# Side-chain requirements of a minibinder against a Tox-REase-9 domain-containing protein

A surface that mixes aromatic rings with charged groups poses a chemical problem: a binder must cover nonpolar atoms without leaving nearby charges deprived of both water and partners. The site examined here, on a Tox-REase-9 domain-containing protein from Bacillota, is such a surface.

Target sequence: MSVYAKGGSKSGSKGGRPSGRTFKSQYDIPTNDKGYTKSSLELGKKVHKEYMVDIDNGFTKRKEYVLPSGKRVDFIDFESKTVYELKPHNPNQINKGTKQLAGYLQEIETVFGEGWSTVLDTY

Starting minibinder, 63 residues: QSRAANIRKIEAIIRQRPGDETPIAFFLARNREIPPALIREVLRKNGLSERVFRAVLKLRGLQ

Each trial mutates the best design so far, called the template, and is compared with it. All structures and outcomes are model predictions, untested by experiment.

## Trial 1. F27M

Phe27, in the binder's second helix, rests against target Phe112. Predicted affinity after F27M is reduced, and the template stands. Methionine still reaches Phe112, but binder Glu21 and Leu62 lose contact with target Phe59 and Glu79, respectively, suggesting a shift in seating.

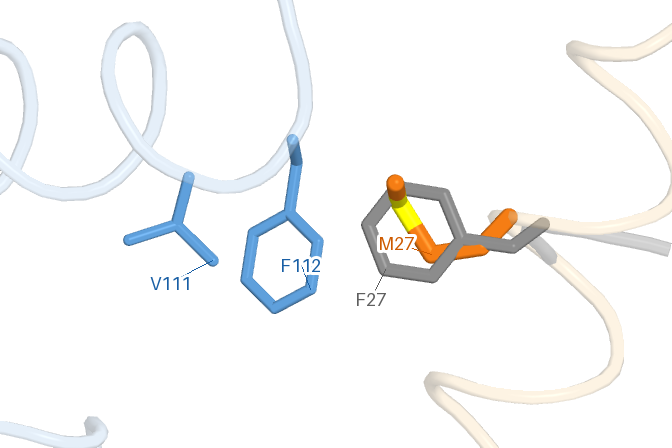
F27M near target Val111 and Phe112, with the old side chain gray, the new one orange and target residues blue. Throughout, dashed lines are the polar contacts of just the one model drawn; the text follows the consensus of the predictions, so the two can differ.

## Trial 2. A25Y

Binder Ala25, also in helix 2, touches target Phe59. The A25Y variant is predicted to bind far worse and is discarded. It cannot be placed reliably on the target, probably because a space suited to a methyl group cannot hold a ring.

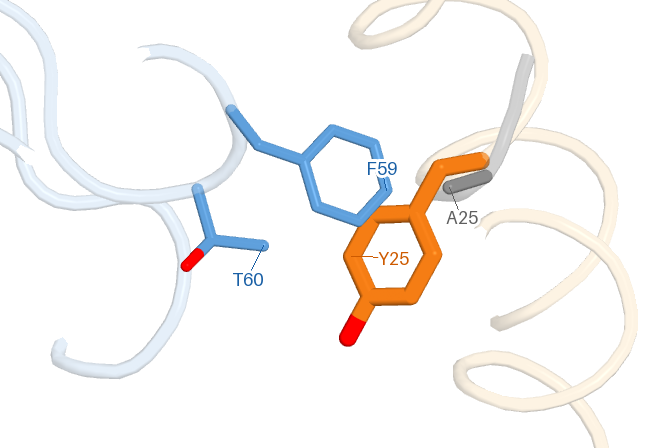
A25Y beside target Phe59 and Thr60.

## Trial 3. L59H

Binder Leu59, in helix 4, lies against target Glu79. With L59H in place, modelled binding is far looser, so leucine stays. No dependable binding geometry emerges; a rigid, polar imidazole may substitute poorly for an aliphatic chain.

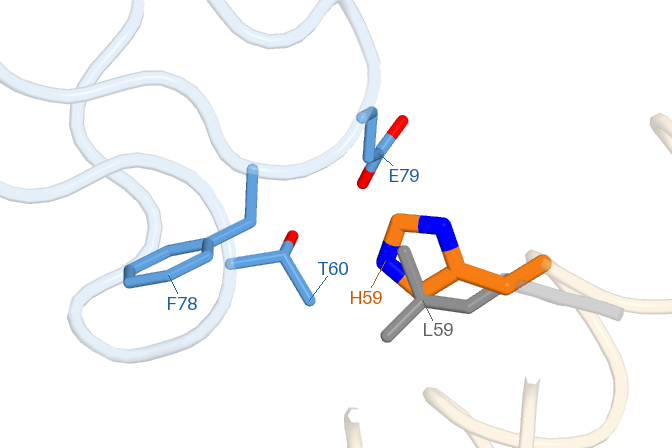
L59H superimposed on the template's pose, with target Thr60, Phe78 and Glu79.

## Trial 4. F26R

Binder Phe26 projects from helix 2 onto target Phe78, Phe112 and Trp116. F26R yields a far looser predicted binder and is rejected. Its placement is uncertain, plausibly because an aromatic cluster offers little compensation for desolvating a charge.

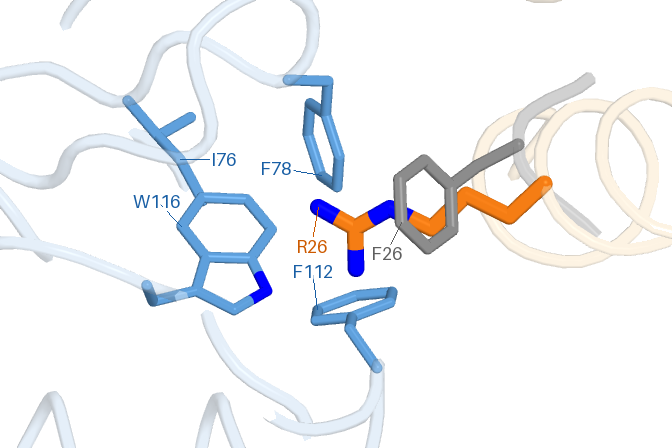
F26R superimposed on the template's pose, with target Ile76, Phe78, Phe112 and Trp116.

## Trial 5. R17F

Arg17, in a binder loop, contacts target Pro68. Computed affinity after R17F is improved, and the variant becomes the template. Phe17 finds no persistent partner on the target in this model, so the contacts do not explain the gain.

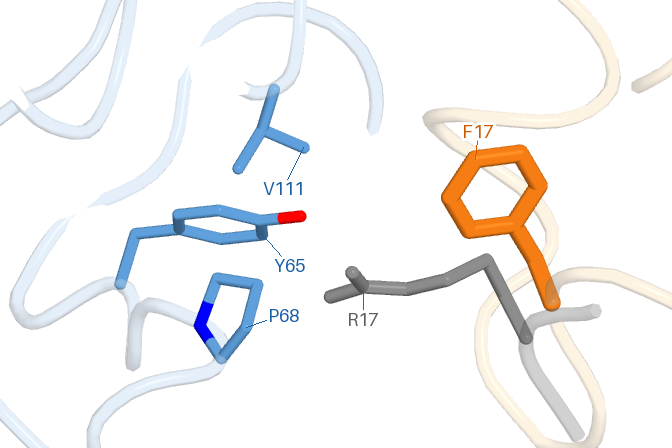
R17F near target Tyr65, Pro68 and Val111.

## Trial 6. P23A and F27M

Binder Pro23 and Phe27 both meet target Phe112. The variant combining P23A and F27M is expected to bind better, and both mutations are kept. Both new residues retain that contact, while binder Phe17 now reaches target Val111 and Phe112, and binder Asp20 settles against target Tyr65. Removing proline may relax helix 2, but P23A is not tested alone. The contrast with trial 1 suggests that the effect of Met27 may depend on its neighbours.

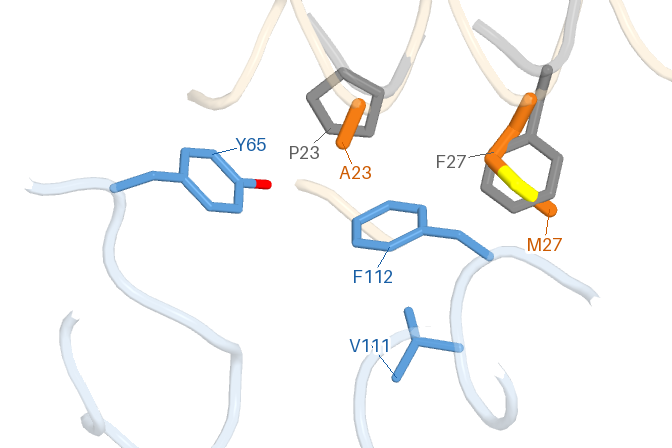
P23A and F27M with target Tyr65, Val111 and Phe112.

## Trial 7. L59R

Binder Leu59 now contacts target Thr60, Phe78 and Glu79. Once L59R is introduced, predicted binding is far looser, and the template is retained. The complex has no reliable arrangement. Despite the nearby glutamate, the position seems to need nonpolar packing more than a complementary charge.

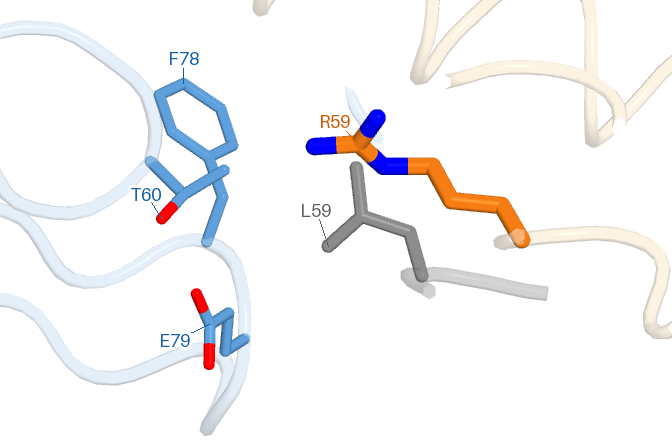
L59R with target Thr60, Phe78 and Glu79.

## Trial 8. A55G

Binder Ala55, in helix 4, leans on target Phe59. A55G gives a tighter predicted binder, which becomes the template. Glycine only grazes Phe59, and binder Glu21 also loses its packing there. Lost contacts do not explain an improvement, although removing the methyl may relieve crowding.

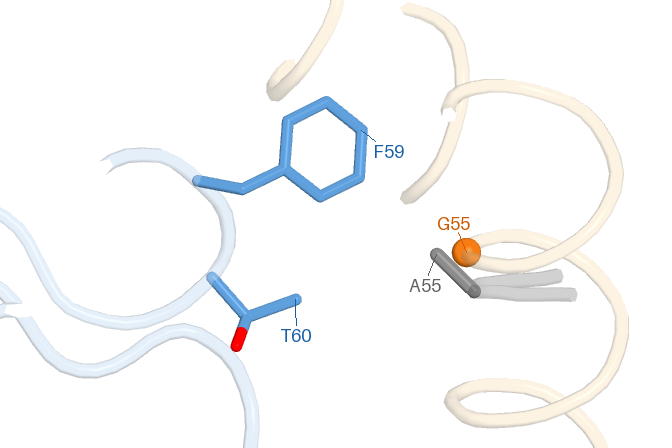
A55G beside target Phe59 and Thr60.

## Trial 9. F26N

Binder Phe26 sits among target Phe78, Lys81, Phe112 and Trp116. Modelled affinity after F26N is sharply reduced, so phenylalanine stays. Asparagine keeps only Phe78, apparently being too short and polar to span the cluster. A salt bridge gained between binder Asp20 and target Arg62 does not compensate.

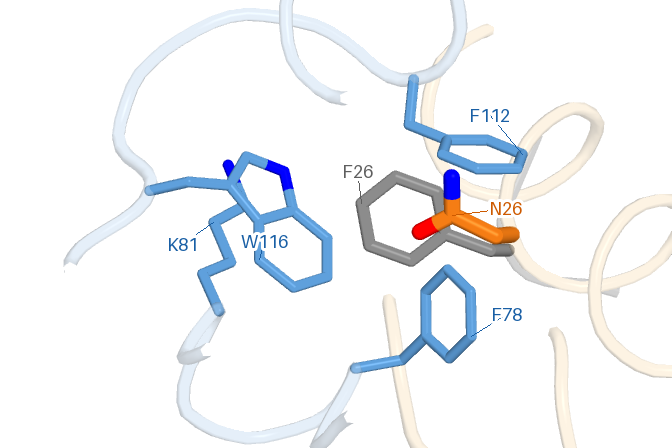
F26N with target Phe78, Lys81, Phe112 and Trp116.

## Trial 10. L59K

L59K replaces the binder leucine adjoining target Thr60, Phe78 and Glu79. The variant is predicted to bind far worse and is dropped. Lysine merely brushes Phe78 and Glu79; binder Phe26 loses target Lys81 and Trp116, and binder Lys58 loses its packing against Glu79. The charge appears to unsettle the wider interface.

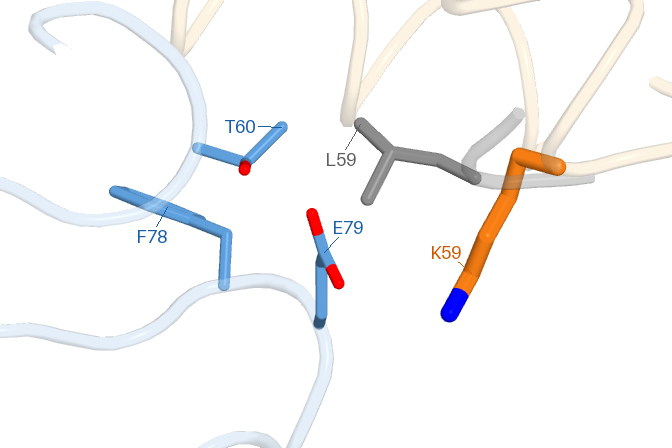
L59K with target Thr60, Phe78 and Glu79.

## Trial 11. M27Y

Binder Met27 lies on target Phe112. With M27Y, computed binding is looser, and methionine is retained. Tyrosine keeps the contact and adds a hydrogen bond to the backbone of target Val111. That bond may not repay the cost of accommodating a rigid ring and desolvating its hydroxyl.

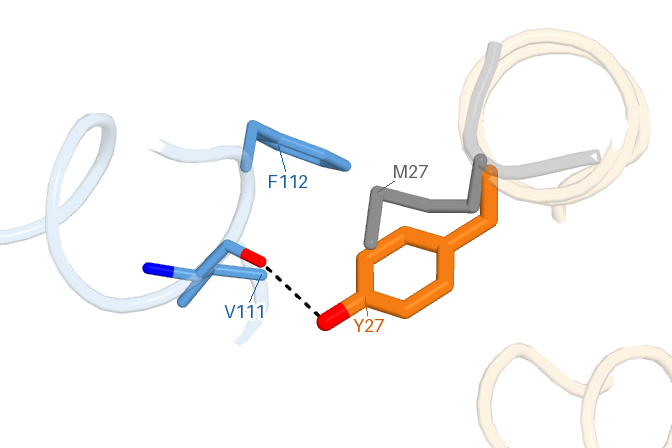
M27Y beside target Val111 and Phe112.

## Trial 12. L59E

L59E places an acid where binder Leu59 meets target Thr60, Phe78 and Glu79. The result is a far looser predicted binder, which is not kept. Glutamate forms a salt bridge with target Lys81, while binder Thr22 and Ala25 lose their packing on target Phe59. Repulsion from Glu79 may help to displace the binder.

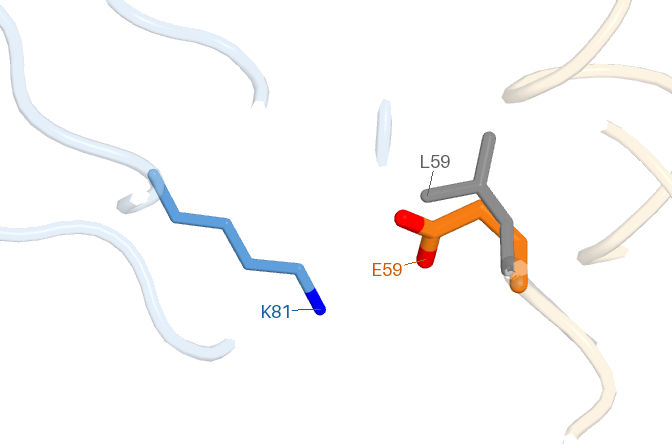
L59E with target Lys81, the template binder superimposed on the new pose.

## Trial 13. E21P and T22G

At the start of helix 2, binder Glu21 grazes target Phe59. Binder Thr22 contacts target Phe59, Arg62 and Phe78, hydrogen bonding to Arg62 and the Phe59 backbone. Predicted affinity after E21P and T22G is improved, and both enter the template. Pro21 rests on Phe59, Gly22 only skims Phe59 and Phe78, and binder Asp20 gains a salt bridge with Arg62, although binder Leu59 loses Phe78. Proline suits a helix's first turn and glycine may allow a closer approach, but their contributions cannot be separated.

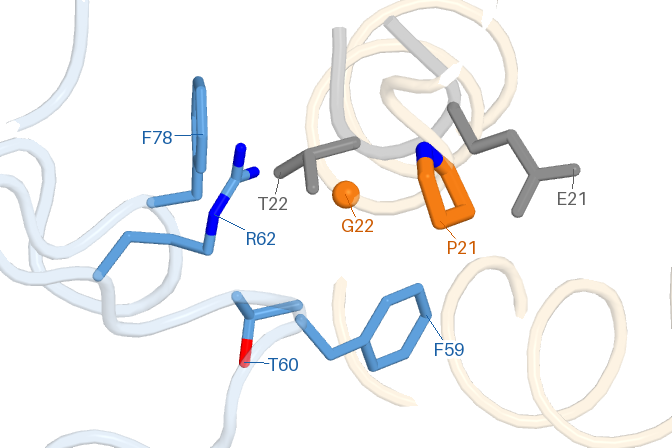
E21P and T22G with target Phe59, Thr60, Arg62 and Phe78.

## Trial 14. P21G and K58R

Binder Pro21 contacts target Phe59, while binder Lys58, in helix 4, lies along target Glu79 in a salt bridge. The variant carrying P21G and K58R is expected to bind about equally, leaving the template unchanged. Arginine preserves both interactions with Glu79, whereas glycine scarcely reaches Phe59. The mutations may each be neutral or may offset one another.

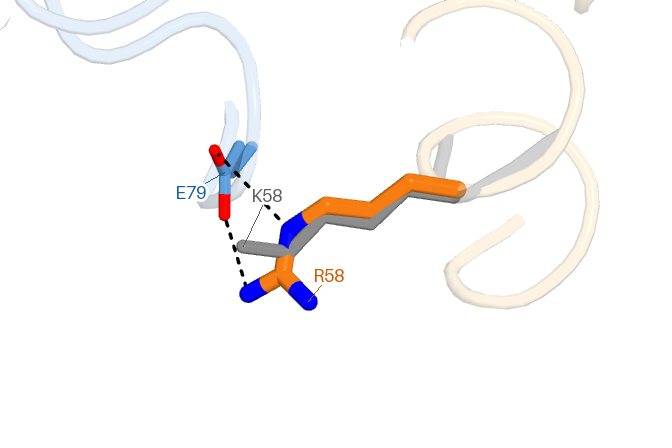
K58R beside target Glu79.

## Trial 15. F26W and M27E

Binder Phe26 contacts target Phe78, Lys81, Phe112 and Trp116, and binder Met27 shares Phe112. With F26W and M27E, modelled binding is far looser, and neither is kept. Those contacts persist, and tryptophan adds a hydrogen bond to the Phe112 backbone, so the contacts do not explain the loss. Indole bulk, a carboxylate against an aromatic ring, or both could be responsible.

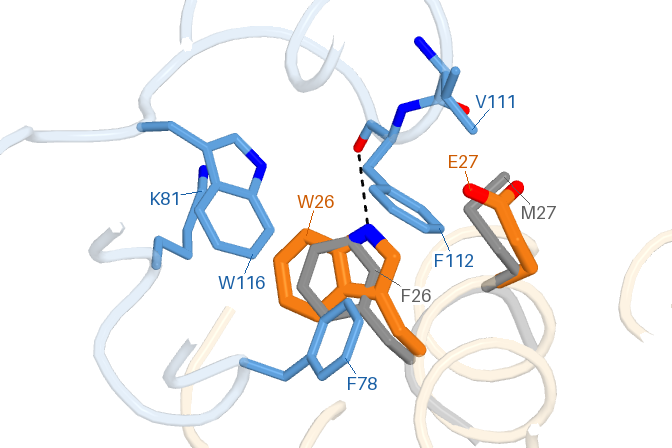
F26W and M27E with target Phe78, Lys81, Val111, Phe112 and Trp116.

## Trial 16. F17L and D20T

In the binder loop, Phe17 covers target Val111 and Phe112, while Asp20 pairs with target Arg62 and hydrogen bonds to target Tyr65. F17L with D20T gives a far looser predicted binder, which is rejected. Leucine reaches only Phe112, and threonine touches Tyr65 but makes neither polar interaction. Either loss could matter.

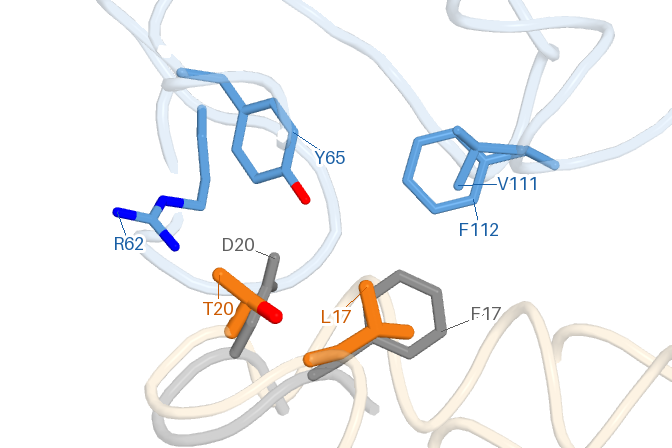
F17L and D20T with target Arg62, Tyr65, Val111 and Phe112.

## What the predictions favor

The best design is that of trial 13, carrying R17F, E21P, T22G, P23A, F27M and A55G. It is predicted to bind far better than the starting design, and its interface is modelled with confidence.

Final sequence: QSRAANIRKIEAIIRQFPGDPGAIAFMLARNREIPPALIREVLRKNGLSERVFRGVLKLRGLQ

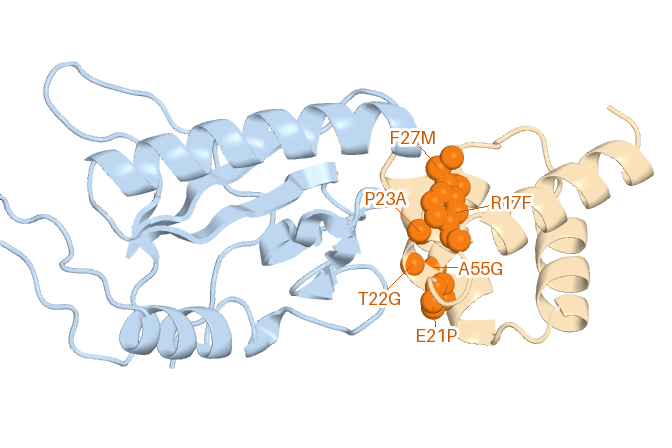
The final complex, with the target pale blue, the binder pale orange and side chains that differ from the start as orange spheres.

The predictions favor an interface built on binder Phe26, in the cluster of target Phe78, Phe112 and Trp116, and binder Leu59, beside target Glu79. Around target Phe112, they favor the nonpolar combination of binder Phe17, Ala23 and Met27. Target Phe59 appears to need room, which compact residues at binder positions 21, 22, 25 and 55 provide. Charge is accommodated where it has a well-placed partner: aspartate at binder position 20 for target Arg62 and Tyr65, and a basic residue at 58 for target Glu79.

Within the binder, the predictions argue against bulk at 25, polar or charged replacements at 26 and 59, and tyrosine at 27, as well as the pairs F26W with M27E and F17L with D20T. An added hydrogen bond or salt bridge does not appear to make up for a poorer nonpolar fit.